# Designing a minibinder against endoribonuclease L-PSP

The target was endoribonuclease L-PSP from Pseudomonadota.

Target sequence: MTLRNRATVLALTTVLAGAGHAGSVQAASEAVYYRQPESAQPFSEAVRAGDLLIVSGQIGKVAGATPEETFERSARQALDRIGQILGRHGSGFDDVVKCTVMLTDMKTWPAFNAVYASYFKPDRLPARSAFGVTSLAREAPLEVECWAYAPLAPAGR

Starting binder: MKENEFEFVQRYNERFRNVYLNGEYVAFIPGEIDDETEETKYYIELAKPSEVNGRIVRHAEEKLPDKWKSLEEAKKAIEKLKEYVKKEILGE

Predicted complex (target, then binder):
């Protein structure tokens, strides 16, 4: 599910040249919190802390014809949602340095790895923790959280 | 890199593109799978600038209301917005 963002740039703690709001903050090391404008959930979509872009955990839950297909589709949805958030920040999986993986059934570990590996270049695999949990929101079979190293640069790639 | 031409960069799969103009990140084109039809629909999200600790950051927050049936149609659509992007996103 793609997050719906409107032109809320001026609502962040930043002020562009010419935008001129009293809420502008120039403090060193201040983190930036990115919310979904239409979400009531008590967490940010992502937080930028200096060069790190920390993406909130994403669940996936997509029905398939078999339990194996359901898990595969669910894993792809979770990772695609991370990719959408990274993309909105001009980033991508090539910038990811750490992921945390939560599975409600550790028997799905090999199936998760197969899907997960398709999102990364073999020489840019991030650091990772993976473990079992009792349950996840909306009875999802998995949740994935990733951090990206995405320094701010003028050329923006 | 070509002057005044959009560059469409694939980061991880064929359904997403980061969009640059003159070296600046200006838009995101996500492909979303429609739950009812299983077809992919494409959107354009413009990356308006904001200030973070004295630096300019571009974050795709302005989602255009339209959707496109293919990545190529979305690319054609943003090409028609080039002057708007230059003025409103790049501040030219």
């Amino acid at each position: 599910m793609t997050l719906r963002n409107r032109a809320t740039v001026l609502a962040l703690t930043t002020v562009l040249a010419g935008a001129g709001h009293a809420g502008s903050v120039q403090a060193a090391s201040e983190a930036v919190y990115y919310r979904q404008p239409e979400s009531a959930q008590p967490f940010s979509e992502a937080v930028r802390a200096g060069d790190l872009l920390i993406v909130s955990g994403q669940i996936g839950k997509v029905a398939g014809a078999t339990p194996e297909e359901t898990f595969e589709r669910s894993a792809r949805q979770a990772l695609d949602r991370i990719g959408q958030i990274l993309g909105r920040h001009g980033s991508g999986f090539d910038d990811v340095v750490k992921c945390t993986v939560m599975l409600t059934d550790m028997k799905t570990w090999p199936a998760f790895n197969a899907v997960y590996a398709s999102y990364f270049k073999p020489d840019r695999l991030p650091a990772r923790s993976a473990f079992g949990v009792t349950s996840l929101a909306r009875e999802a079979p998995l949740e994935v959280e990733c951090w990206a190293y995405a320094p701010l640069a003028p050329a923006g790639r | 890199m070509k002057e005044n031409e959009f560059e469409f960069v694939q980061r991880y799969n064929e359904r997403f593109r980061n969009v640059y103009l003159n070296g600046e990140y200006v838009a995101f084109i996500p492909g979303e799978i429609d739950d009812e039809t299983e077809e992919t629909k494409y959107y354009i999200e413009l990356a308006k600038p904001s200030e973070v600790n004295g630096r300019i950051v571009r974050h795709a927050e302005e989602k255009l209301p339209d959707k496109w049936k293919s990545l190529e149609e979305a690319k054609k659509a943003i090409e028609k917005l080039k002057e708007y992007v230059k003025k409103e996103i790049l501040g030219e």

All structures were predicted, and every outcome came from comparing computed interfaces rather than from measurement.

## Binder loops and the strand facing target R88

The first substitution, G23Y, replaced a binder loop glycine that had no consistent contact with the target. Next to the running best, here the starting design, the variant was predicted to bind worse. It could not be placed reliably on the target, so contacts offered no explanation, though the loop may need glycine's backbone freedom.

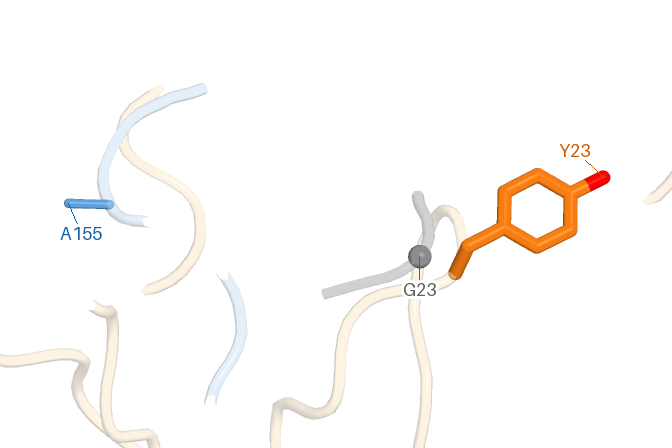
G23Y is shown near target A155, with the old residue gray, the new one orange and target residues blue. Dashes in these pictures mark polar contacts in a single prediction; the text goes by what most predictions agree on, which may be fewer bonds.

A60P changed a binder loop alanine that lay against target R88 and shared a backbone hydrogen bond with it. The variant showed a large loss of predicted affinity and had no dependable binding mode. Proline lacks an amide hydrogen and restricts the backbone, and either property could have disrupted that pairing.

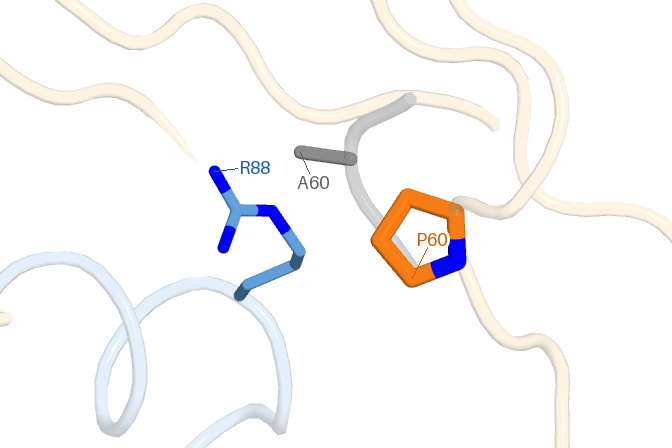
A60P is shown with target R88.

Y25R replaced a binder strand tyrosine that rested on target R88, H89 and G90 and hydrogen-bonded to the backbone of G87 and R88. The substitution lowered predicted affinity and left the binder's placement uncertain. Arginine probably made a poor substitute for the flat ring, and its charge may have been unwelcome beside target R88.

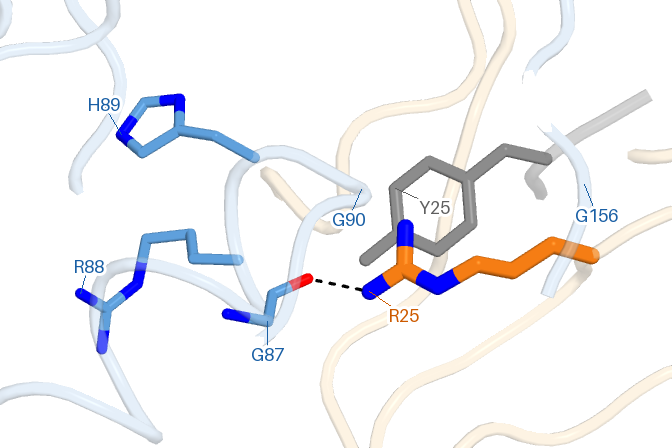
Y25R is shown with target G87, R88, H89 and G90.

## The patch at target L152 and peripheral binder positions

V57M lengthened a binder strand residue that touched target L152. Introduced into the starting design, it left predicted affinity about the same and was not kept. Methionine reached target Y34 as well as L152, but extra nonpolar contact here apparently added little.

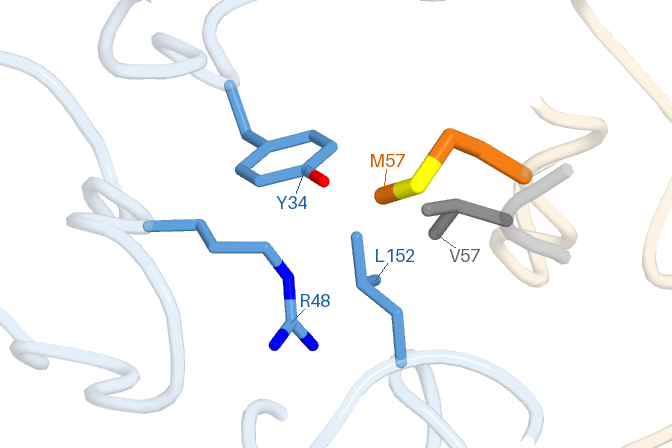
V57M is shown with target Y34, R48 and L152.

G23T returned to the binder's loop glycine, which had no steady target partner. Compared with the running best, this variant was predicted to bind far worse, and no reliable pose emerged. With both tyrosine and the smaller threonine disfavored, backbone shape seemed a likelier cause than bulk alone, since β-branched residues tolerate few of the conformations open to glycine.

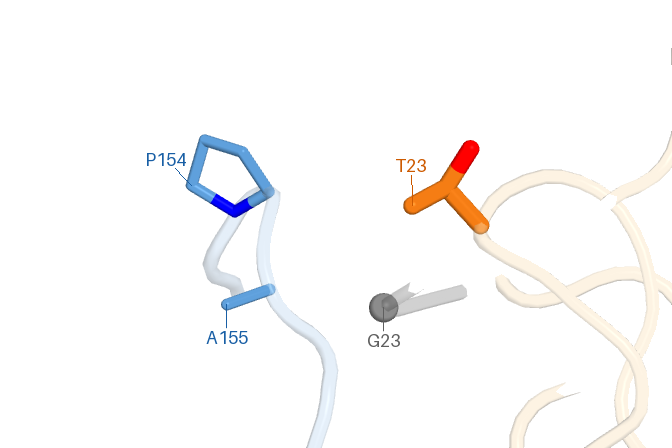
G23T, overlaid on the earlier design's pose, is shown with target P154 and A155.

S50L replaced a binder strand serine that made no lasting contact with the target. The result was a large loss of predicted affinity, without a well-defined complex. The contacts did not explain it, although leucine may have crowded its surroundings.

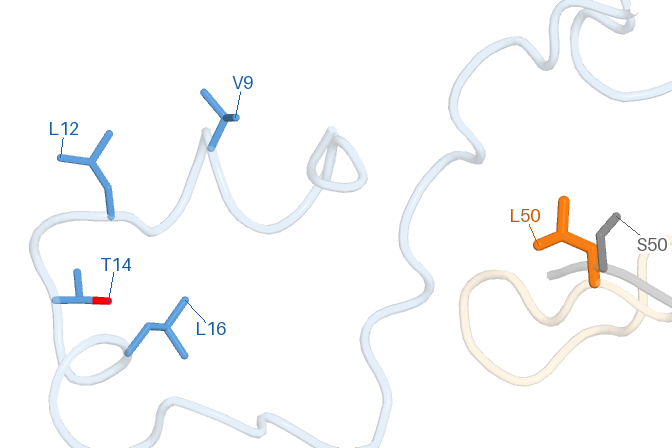
S50L is shown with target V9, L12, T14 and L16.

E62Q removed the charge from a binder strand residue that also lacked a regular target partner. It kept predicted affinity essentially unchanged and was not carried forward. The glutamine found no steady partner either, and a new contact between binder E51 and target A155 brought no evident benefit.

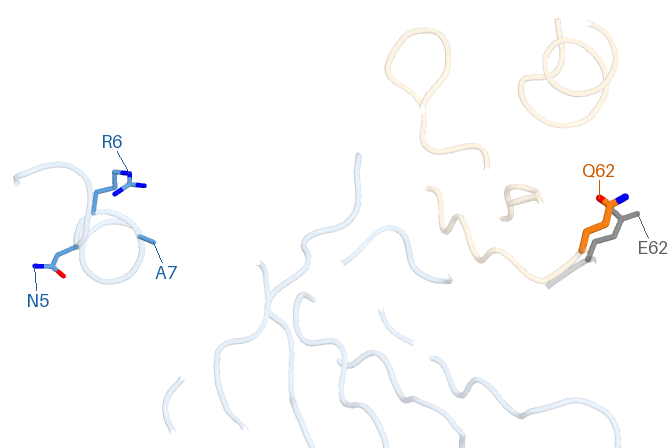
E62Q is shown with target N5, R6 and A7.

## The target's helix face and the binder strand at S50 and E51

F28Q replaced a binder strand phenylalanine that lay across Q84, G87 and R88 of a target helix. Introduced into the binder, it compromised predicted affinity, and the docking became uncertain. A helix glycine such as G87 leaves a shallow surface that a ring can cover, and a flexible, polar glutamine probably covered it less well.

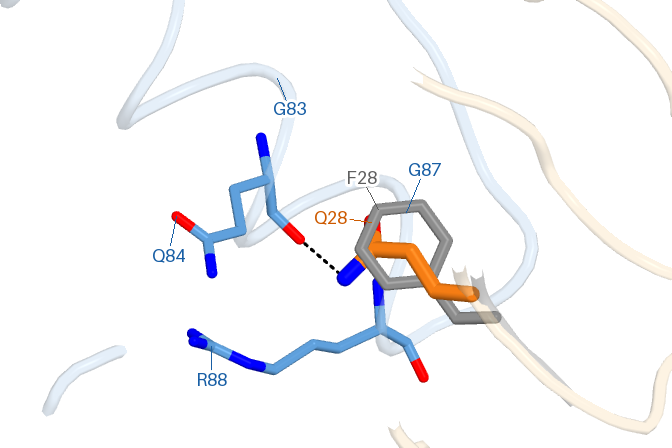
F28Q is shown with target G83, Q84, G87 and R88.

S50T added a methyl group to the binder serine that had no consistent target contact. Next to the running best, the variant was predicted to bind about equally well, so serine stayed. Threonine made no steady contact itself, while binder N53 gained a hydrogen bond to target E30. Set beside the leucine result, this suggested that position 50 suits a small hydroxyl-bearing side chain.

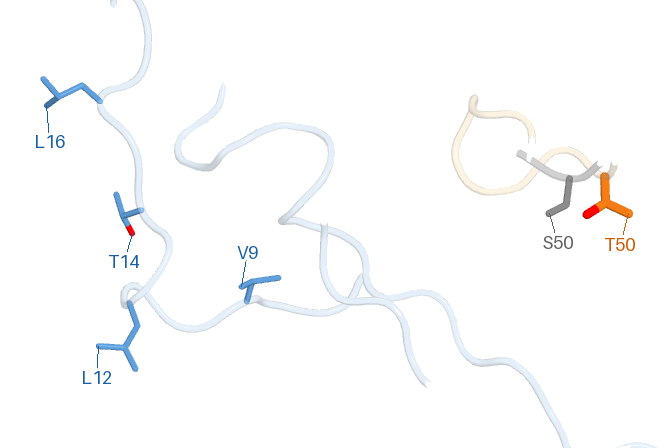
S50T is shown with target V9, L12, T14 and L16.

E51M changed the next residue on that binder strand, likewise without a stable target partner. The variant came out about level in predicted affinity and was set aside. The binder shifted on the target, but methionine formed no persistent contact, suggesting that this side chain contributed little.

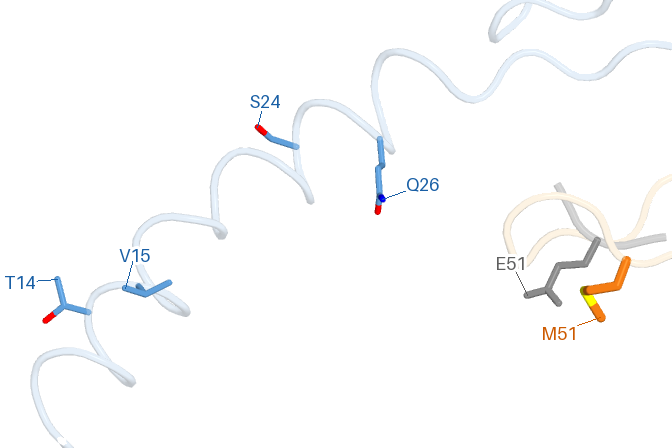
E51M is shown with target T14, V15, S24 and Q26.

Y25F removed the hydroxyl from the binder tyrosine that hydrogen-bonded to the backbone of target G87 and R88 and lay on R88, H89 and G90. This raised predicted affinity, and the variant became the running best. Phenylalanine kept the packing without those hydrogen bonds, and binder R11 gained a salt bridge to target D94. Together with Y25R, this pointed to the ring as the useful part. The hydroxyl's bonds may not have repaid the cost of taking it out of water.

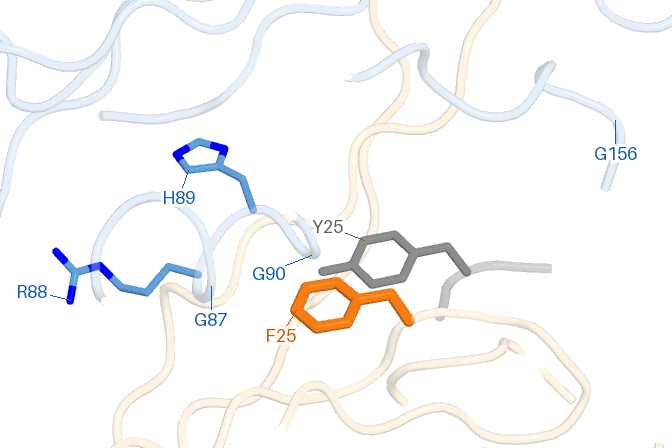
Y25F is shown with target G87, R88, H89 and G90.

## Along the target loop from L152 to A155

G54M, made on the Y25F background, replaced a binder loop glycine whose backbone hydrogen-bonded to that of target A155. With methionine introduced, predicted affinity was severely compromised, and the binder had no convincing placement. The glycine probably allowed a turn that presented its backbone to the target, and it was retained.

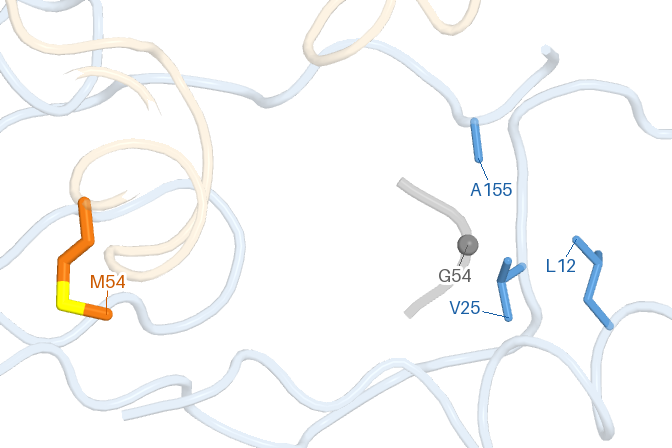
G54M, overlaid on the earlier design's pose, is shown with target L12, V25 and A155.

V57E replaced the binder valine that, in the running best, touched target Y34 and L152. Against that design, the variant was predicted to bind better, and it was carried forward with Y25F. Glutamate kept both contacts and added a hydrogen bond to Y34. Elsewhere, binder R55 came to rest on target A153, while binder E32 lost a hydrogen bond to target Q84. Methionine had reached the same two residues without benefit, albeit before Y25F, so pairing with the tyrosine was the likely advantage.

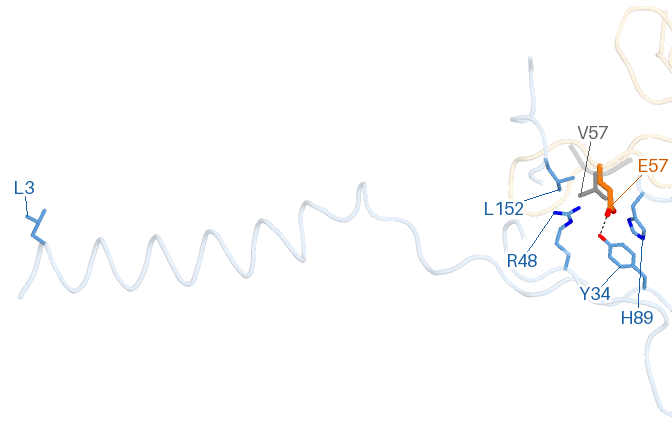
V57E is shown with target Y34, R48, H89 and L152.

I56M changed a binder strand isoleucine that leaned on target A155 and made a backbone hydrogen bond with A153. Predicted affinity stayed near parity, and the substitution was not kept. Methionine preserved the hydrogen bond but lay against target R157 instead of A155, and binder F16 lost contact with target G83. The backbone pairing may have mattered more than which hydrophobic side chain sat there.

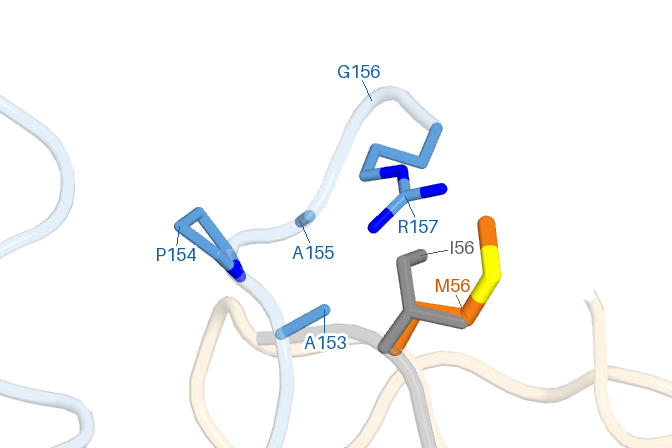
I56M is shown with target A153 through R157.

## The binder loop beside target F93

Y12Q replaced a binder loop tyrosine that touched only target F93 in the running best. Introduced into that design, it improved predicted affinity and was kept. Glutamine fitted against target G83, G92 and F93 and hydrogen-bonded to the G83 backbone. Binder R11 gained a backbone hydrogen bond with target F93 and packing against D94, and binder N13 gained a hydrogen bond to target D80, although binder N18 no longer packed against target G90. The slimmer side chain probably let the whole loop settle more closely.

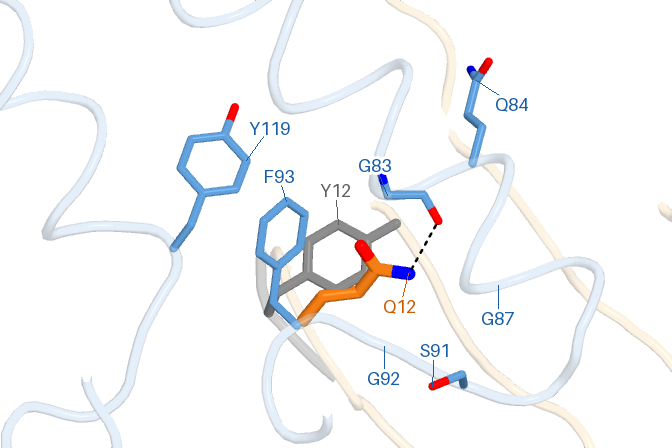
Y12Q is shown with target G83, G92, F93 and Y119.

## The interface as a whole

The best design combined Y25F, V57E and Y12Q, and was predicted to bind far better than the starting binder, with a well-defined modelled interface.

Final binder: MKENEFEFVQRQNERFRNVYLNGEFVAFIPGEIDDETEETKYYIELAKPSEVNGRIERHAEEKLPDKWKSLEEAKKAIEKLKEYVKKEILGE

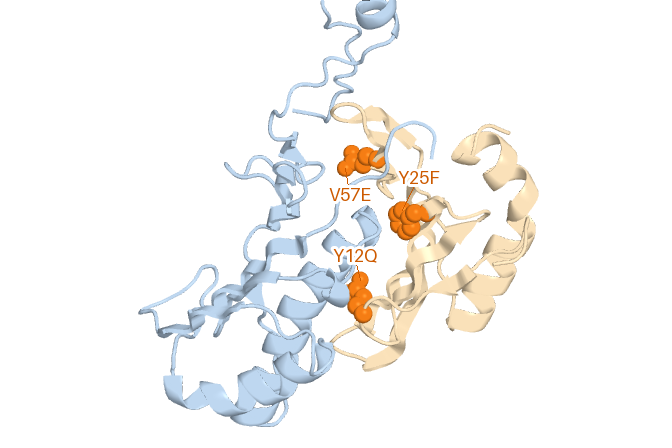
The final complex is shown with the target pale blue, the binder pale orange and the substituted side chains as orange spheres.

The predictions favored aromatic rings at binder positions 25 and 28, covering the target surface from Q84 to G90, with phenylalanine preferred to tyrosine at 25. They also favored polar side chains that both pack and hydrogen-bond: glutamine at binder position 12 for the target G83 backbone, and glutamate at 57 for target Y34. Binder R11, R15 and E38 supplied salt bridges, and binder F16 and H59 added packing, though none of these was varied.

Backbone pairing of binder A60 with target R88, and of binder position 56 with target A153, appeared worth preserving. Within the binder, the predictions argued against proline at 60, replacing the glycines at 23 and 54, leucine in place of a small residue at 50, and trading the rings at 25 and 28 for flexible polar side chains. Methionine at 51, 56 or 57 brought no predicted gain.